Q: What is the starting design, and how does it sit on its target?

A: It is a nanobody against a Roadblock/LAMTOR2 domain-containing protein from Oomycota.

Target: MILLLLLYQRCHIVTLMTIEGALVGSVGEKDSVDHKVVGAIASHTWGEYVHAGREEANPAGELRTMLMELEHGRLAMTLAGKAFLLCAYSGTDAPAGLLKAKVESLGTFLSASLDQIEM

Nanobody: QVQLVESGGGLVQPGGSLRLSCAASGFIDGVAEVGWYRQAPGKQRELVARFVALLGIKYADSVKGRFTISGDNAKNTVYLQMNSLKPEDTAVYYCNAGFFGDDDDFEPEDYWGQGTQVTVSS

Backbone model:
């Protein structure tokens, strides 16, 4: 089965996982970046923030979206449904704000489908 | 704006095969979903096959094992391979897709083709 176009044509990888890091699905043409590594980084980083927020009575509220500016790319991650994390990795030429908007829009879209699977 | 154009419909005998194509024109930044629906005379439009990004493919029970959805990203084209066709498959087949564009609306937009007629008859 051939998967269709990526979420954003400048994205290298788009990955959906449980918040615990279990892979649900992934698309992308791999350059030198492994989607399992990207997913592990995303889930661990997300989890560490959530854990720290519980301990500190975080006044900023729930984590919605995380963006990481890296030497060779950008990583955006957001919630999809109640129990899933959607992550996109792009090159440095992808505008961070556009990457954020696209990943959030796909996460919102997938939430309806993921809610059907839950029950 | 994106336009979807279906092709490949026609008249075929029971047990025969057809391959439908859905070519997308215009700029597409990404795909949230794409699928095939059909509407027979006097009936409601029904899902045939649907791909949702990252989640995979679902088929209607009536076509499982006979129909296959696929795509060619280089051509912005989605296919429906229909094998072992039955008279009950007679319908207008529509391509439907949710695409991300390059405009200032970052939500996927819903697009429909005009349909292609498939007739399965002795």
């Amino acid at each position: 089965m051939i998967l269709l176009l990526l979420l954003y044509q400048r994205c290298h990888i788009v990955t959906l996982m449980t918040i615990e890091g279990a892979l649900v699905g992934s698309v992308g043409e791999k350059d030198s970046v492994d989607h399992k590594v990207v997913g592990a980084i995303a889930s661990h980083t997300w989890g560490e923030y959530v854990h720290a927020g519980r301990e500190e009575a975080n006044p900023a509220g729930e984590l919605r979206t995380m963006l990481m500016e890296l030497e060779h790319g950008r990583l955006a991650m957001t919630l999809a449904g109640k129990a899933f994390l959607l992550c996109a990795y792009s090159g440095t030429d992808a505008p961070a704000g556009l990457l954020k908007a696209k990943v959030e829009s796909l996460g919102t879209f997938l939430s309806a489908s993921l809610d059907q699977i839950e029950m | 704006q994106v336009q979807l154009v279906e092709s490949g419909g026609g008249l075929v005998q029971p047990g025969g095969s057809l391959r439908l194509s859905c070519a997308a024109s215009g700029f597409i930044d990404g795909v949230a979903e794409v699928g095939w629906y059909r509407q027979a005379p006097g009936k409601q439009r029904e899902l045939v096959a649907r791909f949702v990004a990252l989640l995979g493919i679902k088929y209607a029970d009536s076509v499982k094992g006979r129909f296959t959805i696929s795509g060619d990203n280089a051509k912005n084209t989605v296919y429906l391979q229909m094998n072992s066709l039955k008279p009950e498959d007679t319908a207008v087949y529509y391509c439907n897709a949710g695409f991300f564009g390059d405009d200032d609306d970052f939500e996927p937009e819903d697009y429909w083709g005009q349909g292609t007629q498939v007739t399965v008859s002795s």

Numbering is sequential along each chain, not an antibody scheme. CDR1 and framework N73 meet the target's leucine-rich N-terminal loop. CDR2 rests against strand and helix residues, while CDR3 follows the helix bearing target K102 and F109. All structures and binding effects here are predictions and may be mistaken. Each round modifies the incumbent, the best design so far, and only improvements carry forward.

Q: I'm tempted to drop A32G+L54M. Would I miss a better predicted binder?

A: No, predicted binding declines sharply. In the incumbent, A32 in CDR1 touches target F109, and L54 in CDR2 nestles against target V14, L16, S26 and V27. Losing a methyl group and gaining a more flexible chain could loosen both sites, but the variant has no reliable pose to check.

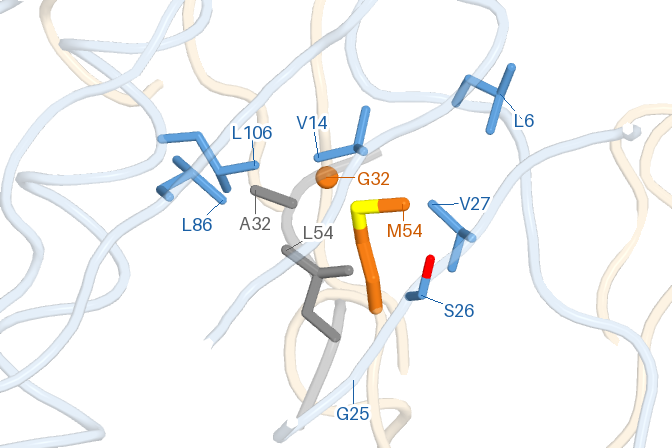
L54M+A32G overlaid on the earlier pose near target V14, V27 and L106, with old side chains gray, new ones orange and target residues blue. These views use one predicted model apiece and draw its polar contacts as dashes; only those that persist from model to model count as bonds in the text.

Q: Should I expect G30L+L54K+F100I to boost binding?

A: No, expect a steep decline. G30 only grazes the target's N-terminal loop, whereas F100 in CDR3 lies against target L7 and L106. Lysine brings charge to L54's largely hydrophobic site, a plausible cost, though no dependable pose emerges.

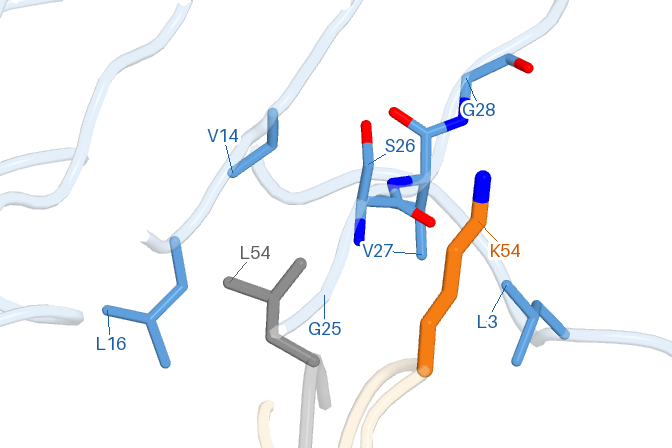
L54K overlaid on the earlier pose near target V14, L16 and V27.

Q: True or false: E33Q+V52I+A53I is predicted to bind less tightly than the incumbent.

A: False; it is predicted to bind more tightly and becomes the incumbent. Q33 keeps the contact with target F109 while shedding a charge. In CDR2, I52 now leans on target F109 and I53 reaches target V27, where their predecessors scarcely met the target. Fuller hydrophobic packing may explain the shared gain.

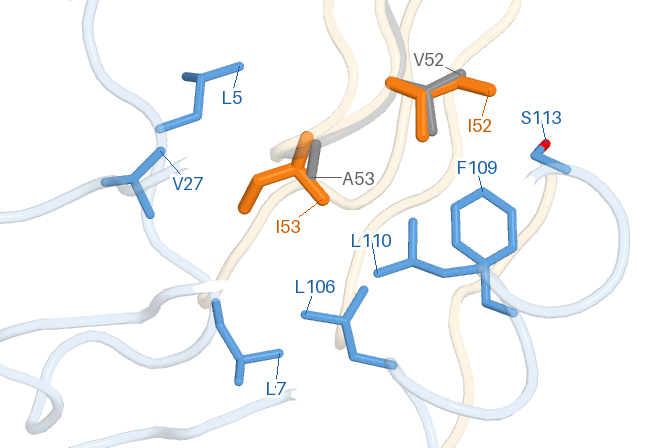
A53I+V52I beside target V27, F109 and L110.

Q: Does A32P+I53D+L54F leave predicted binding unchanged?

A: No, it falls a long way, and the pose becomes uncertain. Proline constrains the backbone beside target F109, aspartate replaces a hydrophobic contact with target V27, and phenylalanine adds bulk against the target's strands. Any could contribute.

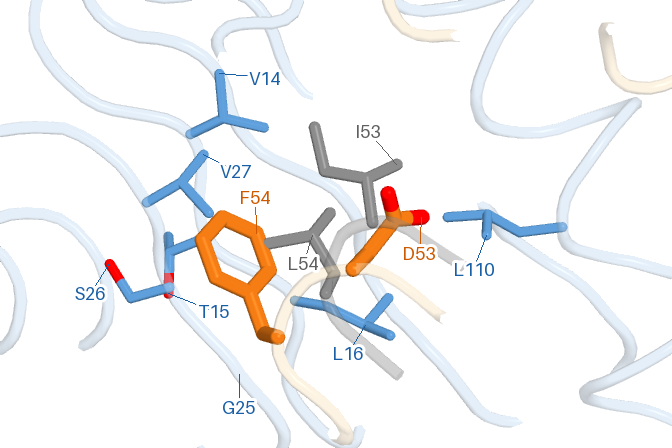
L54F+I53D overlaid on the earlier pose near target V14, L16 and V27.

Q: Would dropping G98I+D110S mean missing a better binder?

A: Yes, keep it; predicted binding improves, making this the incumbent. Neither CDR3 position had a stable target contact. Now I98 meets target F109, and binder F100 also reaches target S105, while S110 stays out of contact. Covering the aromatic ring is a plausible benefit, but removing a charge may matter too.

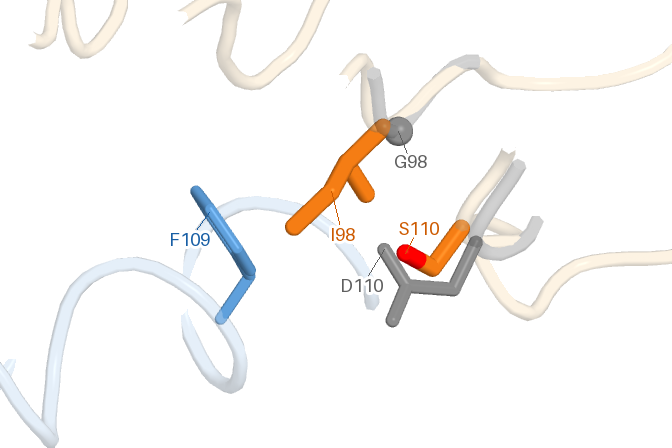
G98I+D110S with target F109.

Q: Should I expect a boost from D29S+L54F+D105S?

A: No, expect a decline. In CDR1, D29 forms a salt bridge with target K102, hydrogen-bonds to the backbone of target Q9 and rests on target Y8; serine gives these up. F54 spreads onto target T15, G25 and L110, but binder I53 loses target V27. Position 105 remains peripheral. The wider packing apparently cannot offset the losses.

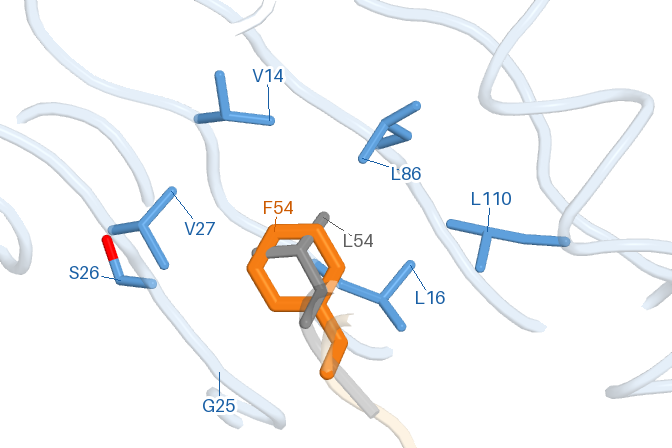
L54F among target V14, L16, V27 and L110.

Q: True or false: D29S+G30R+F106L is predicted to bind less tightly.

A: True. R30 lies along target L5 through Y8 and hydrogen-bonds to the backbone of target L7, well beyond glycine's reach. However, S29 again loses the salt bridge and hydrogen bonds. In CDR3, F106L trades target L98 for K102. The recurring loss at binder position 29 is suggestive, though not isolated.

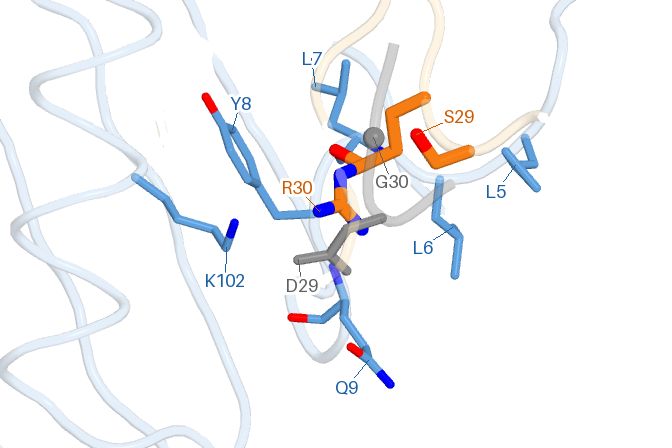
G30R+D29S beside target L5 through Q9 and K102.

Q: Is predicted binding unchanged by I52T+I53V+F106T?

A: No, it goes down. Position 52 only brushes the target before and after, and V53 still touches target V27. T106 keeps its backbone hydrogen bond to target S105 but exchanges target L98 for K102. Smaller side chains may bury less hydrophobic surface.

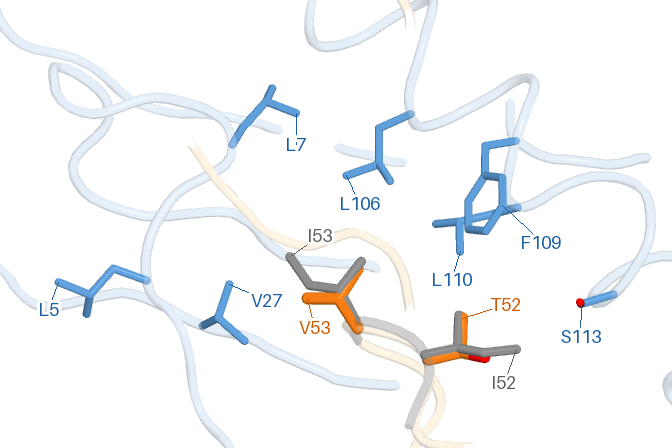
I53V+I52T near target V27, F109 and L110.

Q: If I drop L55A+P108G, do I miss a better predicted binder?

A: No, predicted binding is far weaker, with no trustworthy pose. L55 in CDR2 sits against target L110 and L114, which alanine is probably too short to cover. P108 only skims target S105 in the incumbent, but glycine could make CDR3 floppier.

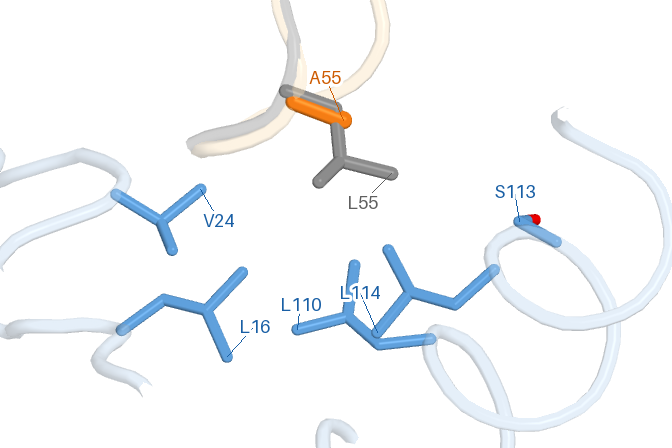
L55A near target L110 and L114.

Q: Should A32T+F100D+G101T be expected to boost binding?

A: No, expect a large decline. T32 keeps target F109 and adds a hydrogen bond to target Y8. D100 gains a salt bridge to target K102 but abandons target L7, S105 and L106. G101T loses the backbone hydrogen bond to target K102, and binder N73 loses its bond to target L4. New polar contacts seem poor compensation for the lost packing and backbone bonds.

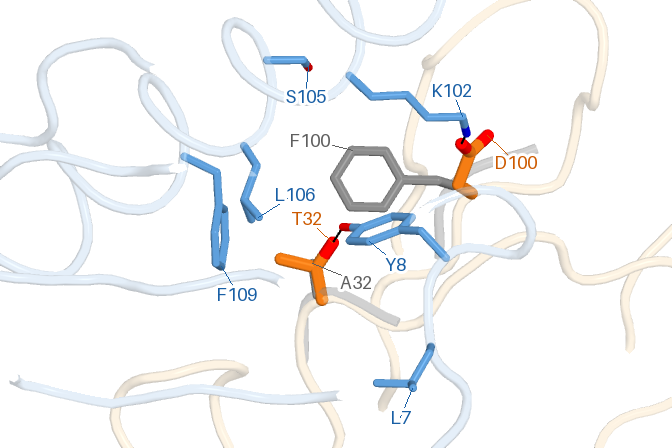
F100D+A32T among target Y8, K102, L106 and F109.

Q: True or false: I52F+L55R binds less tightly in the prediction.

A: True, by a wide margin. Phenylalanine enlarges a residue at the edge of target F109, and arginine puts charge where leucine met target L110 and L114. Crowding or burying a charge could be responsible, but the pose is too uncertain to tell.

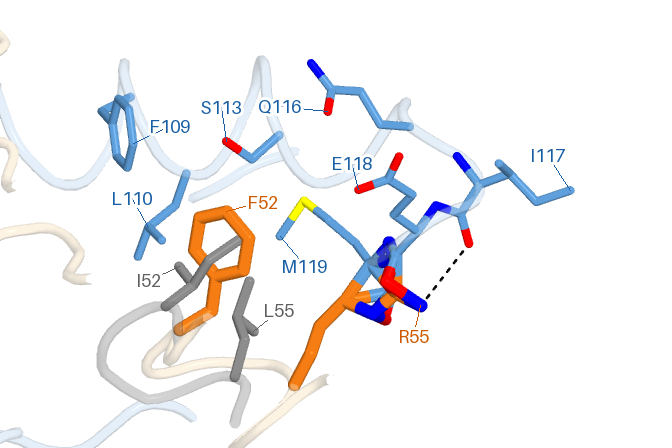
L55R+I52F near target F109, L110 and S113.

Q: Does I53L+F100M+E107I leave predicted binding unchanged?

A: No, it goes down. L53 keeps target V27 and adds L106. M100 exchanges target L7 for Y8 and F109, and I107 loses glutamate's faint contact with target S105. Packing looks broader overall, so the contacts do not explain the decline.

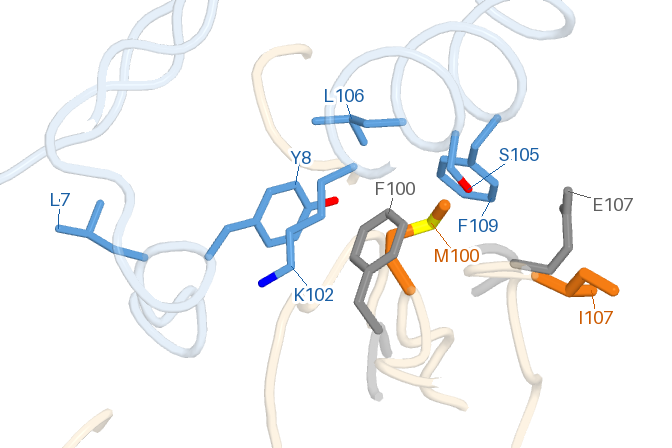
F100M+E107I near target L7, Y8, L106 and F109.

Q: I'm tempted to drop D29I+G101E. Would that cost me a better predicted binder?

A: No, predicted binding falls steeply, without a convincing pose. Isoleucine cannot reproduce D29's salt bridge to target K102 or its side-chain hydrogen bond to target Q9. Glutamate might seem suited to that lysine, but G101 binds it through the backbone, where an added side chain may interfere.

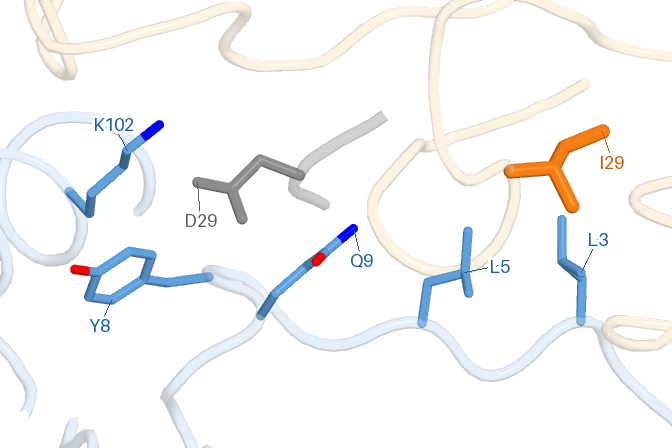
D29I overlaid on the earlier pose near target Y8, Q9 and K102.

Q: Should I expect I52V+I53A+S110D to boost binding?

A: No, expect a decline. These restore the starting residues while retaining Q33 and I98. A53 no longer reaches target V27, position 52 stays marginal, and position 110 still has no stable contact. That supports a role for I53 without isolating it.

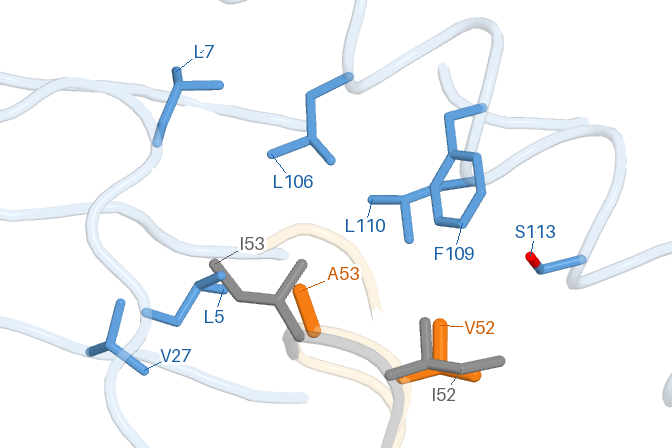
I53A+I52V near target V27, F109 and L110.

Q: True or false: V34I+P108V is predicted to bind less tightly.

A: True. In CDR1, V34I loses a faint contact with target L3, while V108 gains packing against target F109. Losing proline's rigidity might hurt CDR3, but the contacts give no clear explanation.

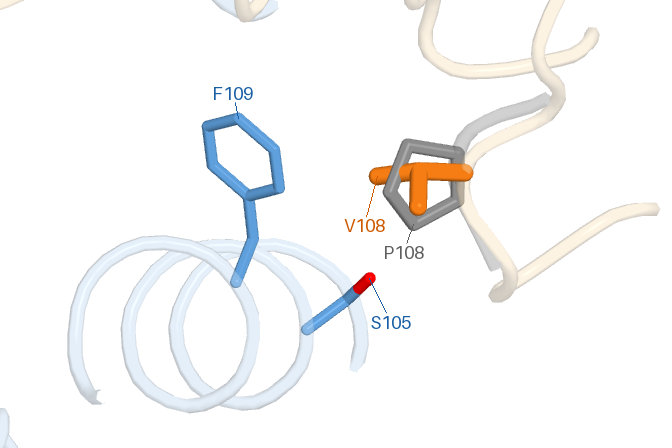
P108V beside target S105 and F109.

Q: Does F100I+F106Y leave predicted binding unchanged?

A: Yes, roughly, so the incumbent stays. I100 keeps target S105 and L106 but loses L7. Y106 preserves the packing on target L98 and A101 and the backbone bond to target S105, and adds target K102. Both substitutions may be tolerated, or they may offset each other.

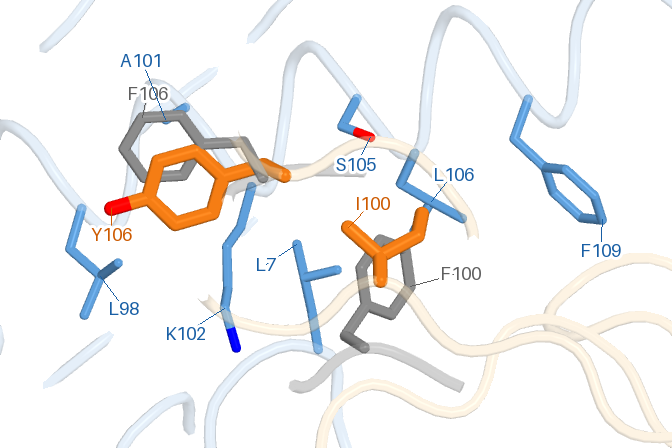
F100I+F106Y among target L7, L98, K102 and L106.

Q: Which design is best overall?

A: The one carrying E33Q+V52I+A53I+G98I+D110S. It is predicted to bind far better than the start, with moderate confidence in its interface.

Final nanobody: QVQLVESGGGLVQPGGSLRLSCAASGFIDGVAQVGWYRQAPGKQRELVARFIILLGIKYADSVKGRFTISGDNAKNTVYLQMNSLKPEDTAVYYCNAIFFGDDDDFEPESYWGQGTQVTVSS

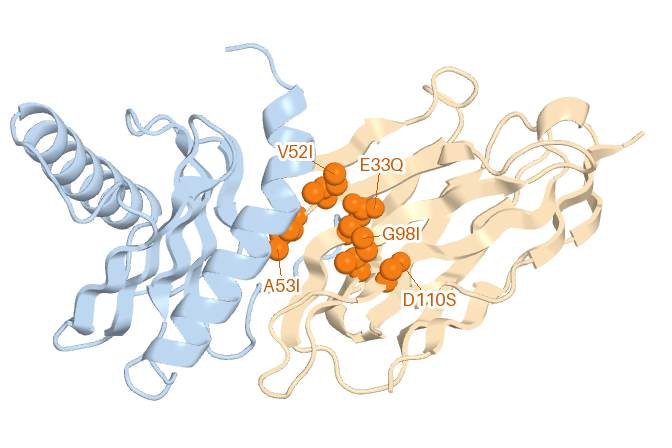
The whole final complex, with the target pale blue, the binder pale orange and side chains that differ from the start as orange spheres.

Q: What does this target want from a binder?

A: The predictions favor hydrophobic coverage held in place by precise polar contacts. In CDR2, that means I53 against target V27, L54 on the strands, and L55 against target L110 and L114. Around target F109, they favor small A32, neutral Q33 and hydrophobic I98. Along the helix, they favor a hydrophobic side chain at binder position 100 and an aromatic one at 106 that reaches target L98.

The favored polar anchors are D29, bonding to target K102 and Q9, the G101 backbone, bonding to target K102, and N73, bonding to the backbone of target L4. The predictions argue against charge at binder positions 53 to 55 or 100, shrinking L55, and replacing D29, A32, G101 or P108. Since substitutions always come in groups, these preferences are inferences, and extra contacts alone do not guarantee a better prediction.